# Binding a Deinococcus phosphatase around a loop tryptophan

A tryptophan on a target loop is the landmark of this site, flanked by polar and positively charged residues. The target is a tyrosine-specific protein phosphatase domain-containing protein from Deinococcus, and the binder is a 70-residue helical miniprotein. Every structure and binding effect described here is computed, not measured.

Target: MPSDNPILAPHVPDTRIHMTFAPGKKGKGTWSGTVHNRDLQTDLMRLRDTYGTTHLITLVEDFELADLQIPHLRKETLSLGMEHLHFPITDLSVPDDLDAFEGFVEELKTTYQSGATFTIHCVGGLGRTGLLAAILLQELHGYSPEDSVVAVRAARNGTIQTKEQEQFVLGWRK

Starting binder: DEVERKLRELNEIAIRFREPSPLQFFYKLAVQEDSDRVELPPDPDDPAAVRAFLRRNYGDNPLLQAILAQ

A model of the two together, with the target as the first chain:
Amino acid sequence: MPSDNPILAPHVPDTRIHMTFAPGKKGKGTWSGTVHNRDLQTDLMRLRDTYGTTHLITLVEDFELADLQIPHLRKETLSLGMEHLHFPITDLSVPDDLDAFEGFVEELKTTYQSGATFTIHCVGGLGRTGLLAAILLQELHGYSPEDSVVAVRAARNGTIQTKEQEQFVLGWRK
Amino acid sequence: DEVERKLRELNEIAIRFREPSPLQFFYKLAVQEDSDRVELPPDPDDPAAVRAFLRRNYGDNPLLQAILAQ
């Protein structure tokens, strides 16, 4: 059965940067015990058609995609006419390889400036998702580090989950 | 024993992150799994608000019960 709730991908006002949870996630939550049964195609079509997503940005690791029963996320995203970008970040944490992450951010800046609309997700669309969204606000929309944290949290309650994530965002390129 | 294993894992995570409570990590992990379903409390740093939220939304969860029994 598809999920009862349509996927929601709030954006930071006046930007093309959206944040959401893992589209199509299924299975019993490891910690919550909640059984999820979302439909991947339905979720992705809503991101494309309602939120205008051109590029889906996935921040979960491959084992997390398997656990959520969406290992085919990239294939389905591409088949629906969206681009797919994947940069795994450890849950509750920050990027391990700063040079690789900086390169990814530069790729995202070029892509965004070409007219892309981003939807960023991890498992819950909170910690890792908020981290990247806040950094893109600083890089693309001139936000101060402090204002970027406030903005992502106003757009999606609970974003940036750990102190480590918050400090990474606050310390990004002063 | 799955509960015991998960409880050990939460305790190890709490030590690794120098966090005062495995309850806080249960909160963060469970909430991100259920972010499509639950309204988050406005202050995740208020232990009383977090505890009340968890009892209300996860009161029958065996792992939460084990955490609270510690």

Each round swaps binder residues in the parent, meaning the best design so far.

## Round 1: valine in place of Leu10, methionine in place of Phe17, phenylalanine in place of Leu29, glutamine in place of Arg37

On the target, Leu10 touches Trp31, Phe17 grazes Leu92 and Glu164, and Leu29 spans Trp31 and Leu92. Arg37 rests on target Thr34 and His36 and hydrogen-bonds to the Val35 backbone.

Predicted affinity is lower, so the parent stays. Val10 keeps target Trp31 and Met17 packs against Leu92, but Phe29 loses Trp31 and Gln37 has only a hydrogen bond to His36. Either loss could contribute.

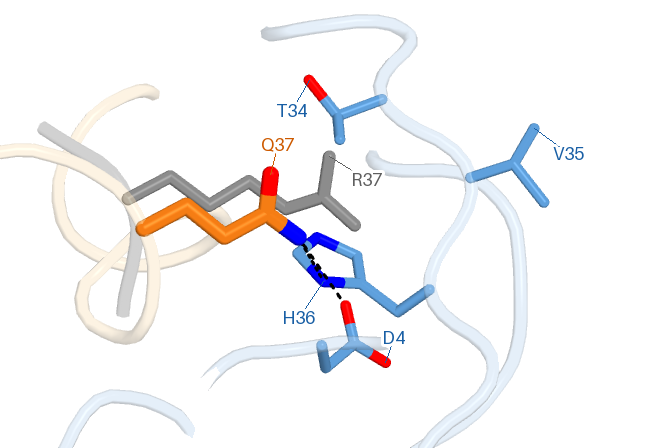
Glutamine in place of Arg37, with the old side chain gray, the new one orange, and target Thr34, Val35 and His36 blue. The close-ups each come from a single predicted structure, whose polar contacts are dashed; the text counts only contacts that most of the models share.

## Round 2: methionine in place of Phe25, isoleucine in place of Leu29, phenylalanine in place of Glu33, serine in place of Tyr58

Phe25 and Leu29 touch target Leu92, with Leu29 also on Trp31. Glu33 hydrogen-bonds along target Thr30, Trp31 and Ser32, and Tyr58 leans on Ser32.

The predicted effect is strongly negative, and the swaps are dropped. The binder shifts, its first helix leaving target Trp31. Met25 and Ile29 only brush target Leu92, and Ser58 loses steady contact. Phe33, now against target Lys26 through Gly29, cannot replace glutamate's side-chain hydrogen bonds, one plausible cause.

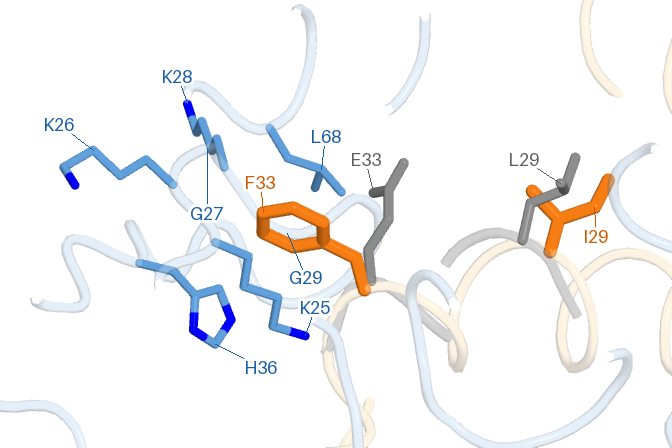
Phenylalanine in place of Glu33 and isoleucine in place of Leu29, with target Lys25 through Gly29 and His36.

## Round 3: tyrosine in place of Leu10, isoleucine in place of Gln32, methionine in place of Asp36, arginine in place of Leu40

Leu10 touches target Trp31, and Gln32 hydrogen-bonds to target Asp91. Asp36 forms salt bridges with target Lys25 and Arg38, while Leu40 sits on target Leu126 and Asn157.

By the model, this variant is far less likely to bind, and the parent remains. No reliable binding geometry emerges. Removing Asp36's charge is one suspect among several.

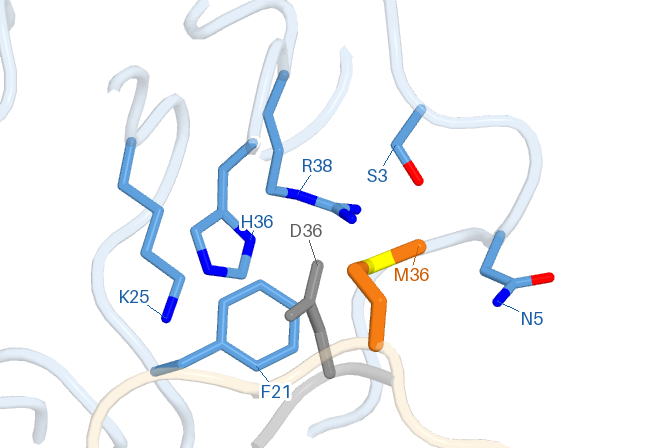
Methionine in place of Asp36, with target Phe21, Lys25 and Arg38.

## Round 4: isoleucine in place of Glu33

Glu33, on the second helix, hydrogen-bonds to the target backbone from Thr30 to Ser32 and to the Ser32 side chain.

This lone swap is computed to be highly unfavorable and is discarded. The model cannot place the binder confidently. A carboxylate can accept several hydrogen bonds and isoleucine's side chain none, so Glu33 probably anchors this loop.

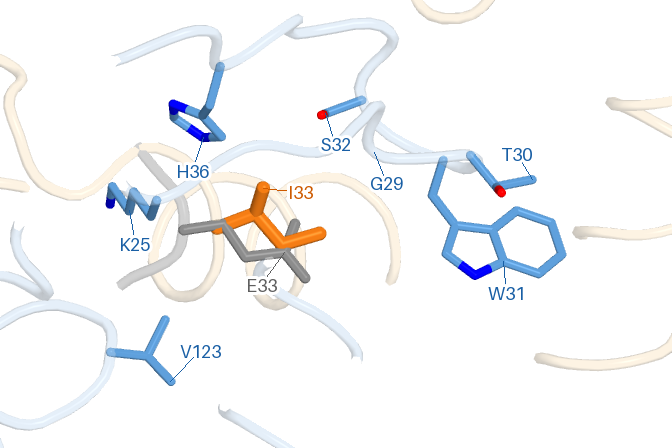
Isoleucine in place of Glu33, with target Thr30, Trp31 and Ser32.

## Round 5: valine in place of Ala30

Ala30, also on the second helix, touches only target Ser32.

Predicted affinity is higher, making this the new parent. Val30 keeps target Ser32 and reaches Trp31. Its extra methyl groups likely fill space beside the ring, outweighing a few contacts lost elsewhere.

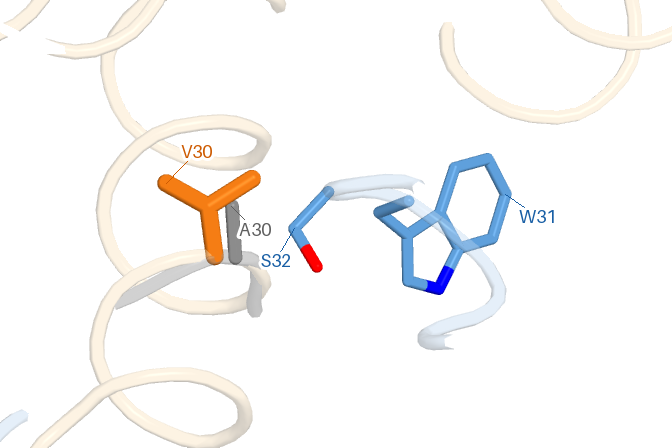
Valine in place of Ala30, with target Trp31 and Ser32.

## Round 6: leucine in place of Lys6, isoleucine in place of Leu40

Lys6, on the first helix, hydrogen-bonds to the target's Thr30 backbone. Leu40, in a loop, touches target Leu126 and Asn157.

The predicted effect is positive, and both swaps carry forward. Leu6 trades the hydrogen bond for packing against target Trp31, while Ile40 keeps leucine's contacts. More nonpolar cover for the tryptophan may explain the gain, though neither swap is tested alone.

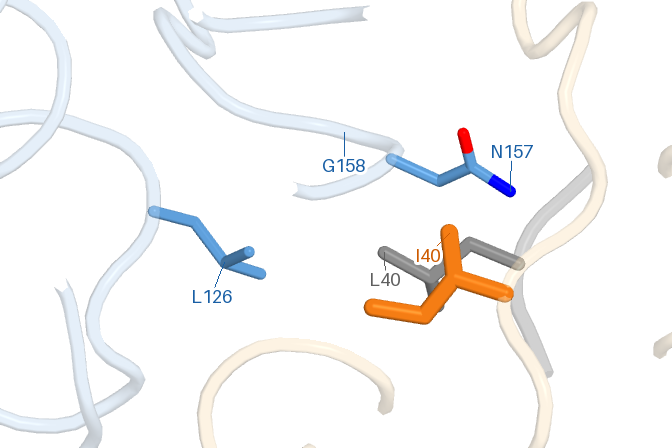
Isoleucine in place of Leu40, with target Leu126 and Asn157.

## Round 7: histidine in place of Phe17, glutamate in place of Gln32, alanine in place of Glu33, tyrosine in place of Arg37

On the target, Phe17 now touches Leu92, Gln32 bonds to Asp91, Glu33 holds the Trp31 loop, and Arg37 lies on Thr34 and His36.

Predicted affinity is much lower, so nothing is kept. His17 retains target Leu92 and adds Thr162, but Ala33 and Tyr37 make no lasting contact. Glu32 leaves target Asp91 for Gly124, perhaps through charge repulsion. Given round 4, losing Glu33 could be enough.

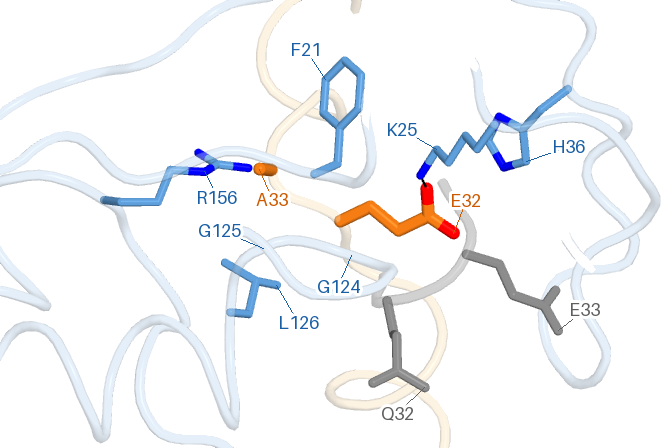
Glutamate in place of Gln32 and alanine in place of Glu33, with target Lys25, His36 and Gly124.

## Round 8: leucine in place of Lys28, histidine in place of Gln32

Lys28 hydrogen-bonds to target Gln161 through both backbone and side chain. Gln32 bonds to target Asp91 and touches Val123.

The pair is computed to be unfavorable and is set aside. His32 preserves glutamine's contacts, but Leu28 keeps only the backbone bond. That missing bond may matter, as may binder Phe26 slipping off target Trp31.

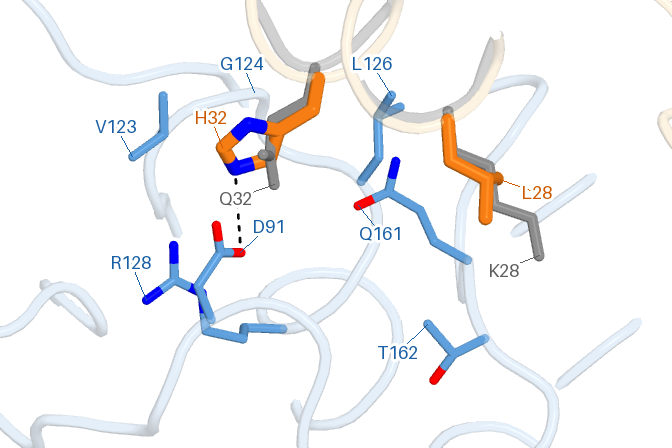
Histidine in place of Gln32 and leucine in place of Lys28, with target Asp91, Val123 and Gln161.

## Round 9: tyrosine in place of Leu10, alanine in place of Asp34

Leu10 rests on target Trp31, and Asp34 hydrogen-bonds to target Ser32, Thr34 and His36.

The model finds binding far less likely, leaving the parent unchanged. Ala34 merely touches target Thr34. Tyr10 still meets target Trp31, but binder Leu6 and Phe26 lose it. Lost hydrogen bonds and crowding by tyrosine are both plausible causes.

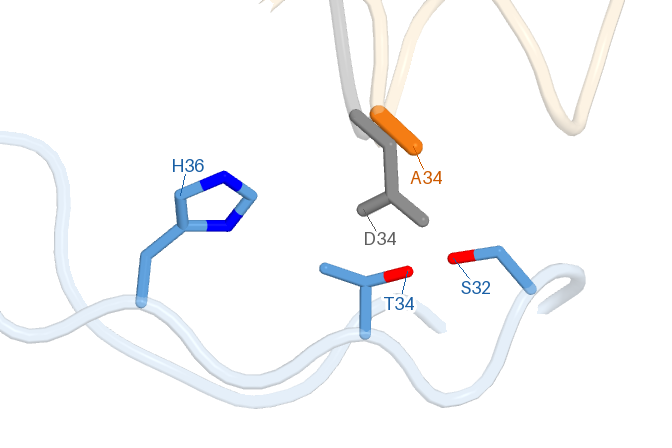
Alanine in place of Asp34, with target Ser32, Thr34 and His36.

## Round 10: leucine in place of Asp36

Asp36, in the loop after the second helix, pairs with target Lys25 and Arg38, touches Phe21 and makes a backbone bond to Asn5.

The predicted effect is sharply negative, and aspartate stays. Leu36 retains only target Phe21. Leucine is similar in shape but uncharged, so the two positive side chains probably need an acidic partner.

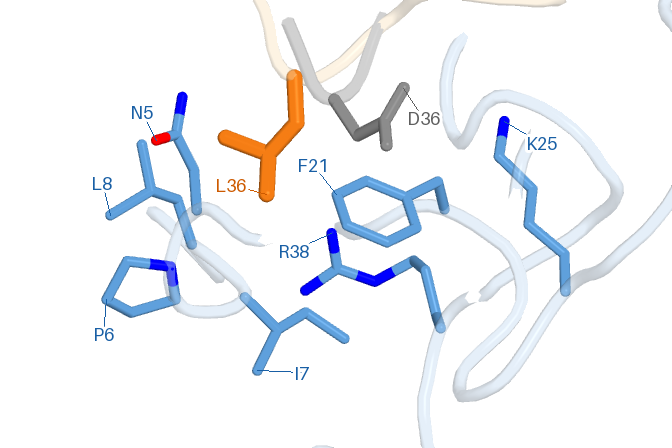
Leucine in place of Asp36, with target Phe21, Lys25 and Arg38.

## Round 11: phenylalanine in place of Arg37

Arg37, next along that loop, lies against target Thr34 and His36.

Predicted affinity is essentially unchanged, so the parent stands. Phe37 keeps both contacts and adds target Pro2. Packing seems to count for more than charge here.

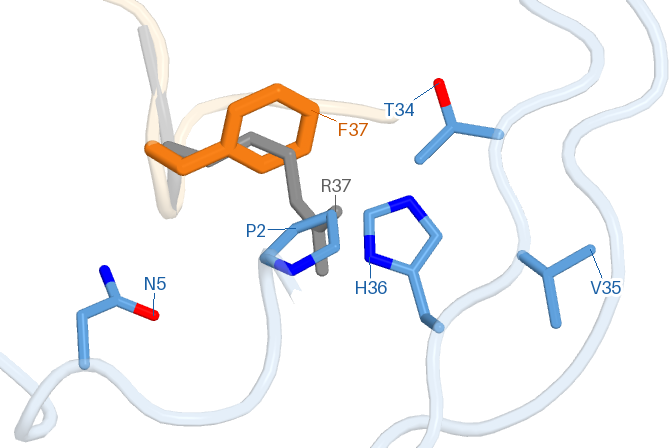
Phenylalanine in place of Arg37, with target Pro2, Thr34 and His36.

## Round 12: threonine in place of Gln32, isoleucine in place of Asp36

Gln32 bonds to target Asp91, and Asp36 bridges target Lys25 and Arg38.

These swaps are computed to be very unfavorable and are dropped. The binder finds no dependable placement. Threonine may be too short to reach target Asp91, but round 10 suggests that losing the salt bridges would suffice.

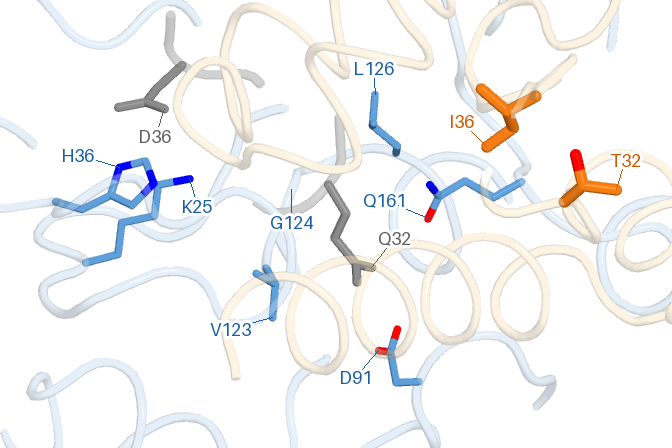
Isoleucine in place of Asp36 and threonine in place of Gln32, overlaid on the parent's pose, with target Lys25 and Asp91.

## Round 13: histidine in place of Phe17, glutamate in place of Arg18, methionine in place of Phe25, histidine in place of Asn57

Both phenylalanines touch target Leu92, while Arg18 and Asn57 have no consistent target partner.

The variant is more likely to bind, by the model, and becomes the parent. His17 and Met25 keep target Leu92, Glu18 and His57 remain unengaged, and binder Glu9 regains target Trp31. These small changes do not clearly explain the gain. His17 and Met25 each appeared in an earlier losing variant, a reminder that grouped swaps can mask one another.

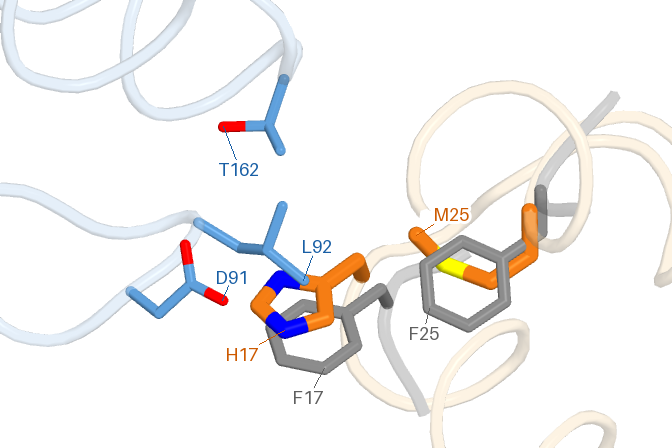
Histidine in place of Phe17 and methionine in place of Phe25, with target Leu92.

## Round 14: threonine in place of Glu39, alanine in place of Leu54

Neither Glu39, in a loop, nor Leu54, on the third helix, steadily touches the target.

The predicted effect is about neutral, and the swaps are not adopted. Their replacements also stay unengaged, which probably explains the indifference.

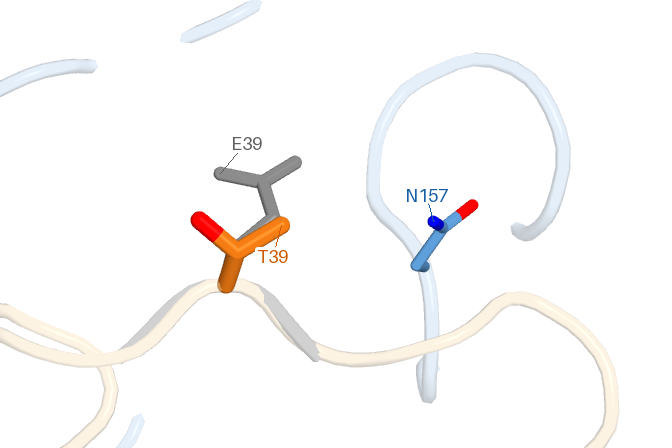
Threonine in place of Glu39, with target Asn157.

## Round 15: methionine in place of Ile13

Ile13, on the first helix, packs against target Trp31.

Predicted affinity holds roughly level, so isoleucine stays. Met13 makes the same contact, suggesting that either nonpolar side chain serves.

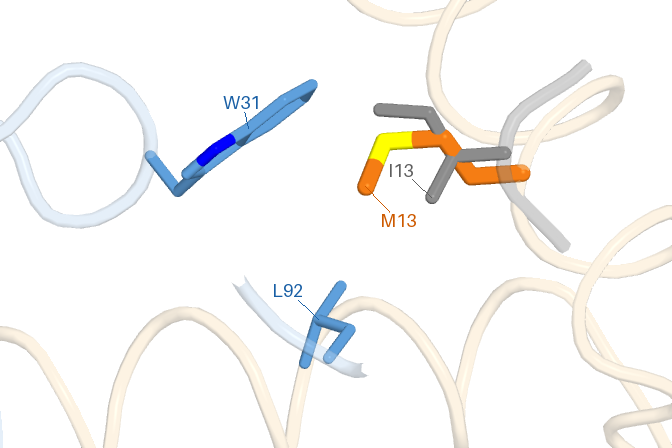
Methionine in place of Ile13, with target Trp31 and Leu92.

## What this target wants

The best design comes from round 13 and carries Leu6, His17, Glu18, Met25, Val30, Ile40 and His57. Its predicted affinity is much higher than the starting binder's, with a confidently modelled interface.

Final binder: DEVERLLRELNEIAIRHEEPSPLQMFYKLVVQEDSDRVEIPPDPDDPAAVRAFLRRHYGDNPLLQAILAQ

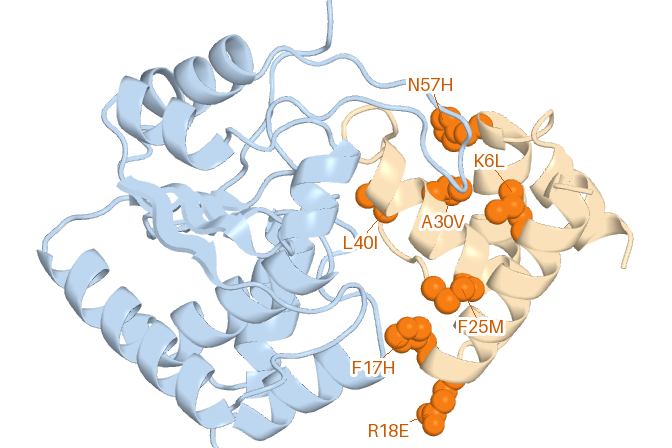
The final complex, with the target pale blue, the binder pale orange, and side chains changed from the start as orange spheres.

The predictions favor nonpolar cover for target Trp31, supplied by binder Leu6, Leu10, Ile13, Phe26, Leu29, Val30 and Leu63. They also favor two acidic anchors, each supported by a single swap: binder Glu33 for the target's Thr30 to Ser32 backbone, and binder Asp36 for target Lys25 and Arg38.

Grouped swaps give weaker support for keeping binder Asp34, Lys28 and Gln32 as hydrogen-bond partners. Binder positions 13 and 37 tolerate some variation that preserves packing. Above all, the predictions argue against nonpolar replacements for the acidic anchors, and more tentatively against tyrosine at binder position 10.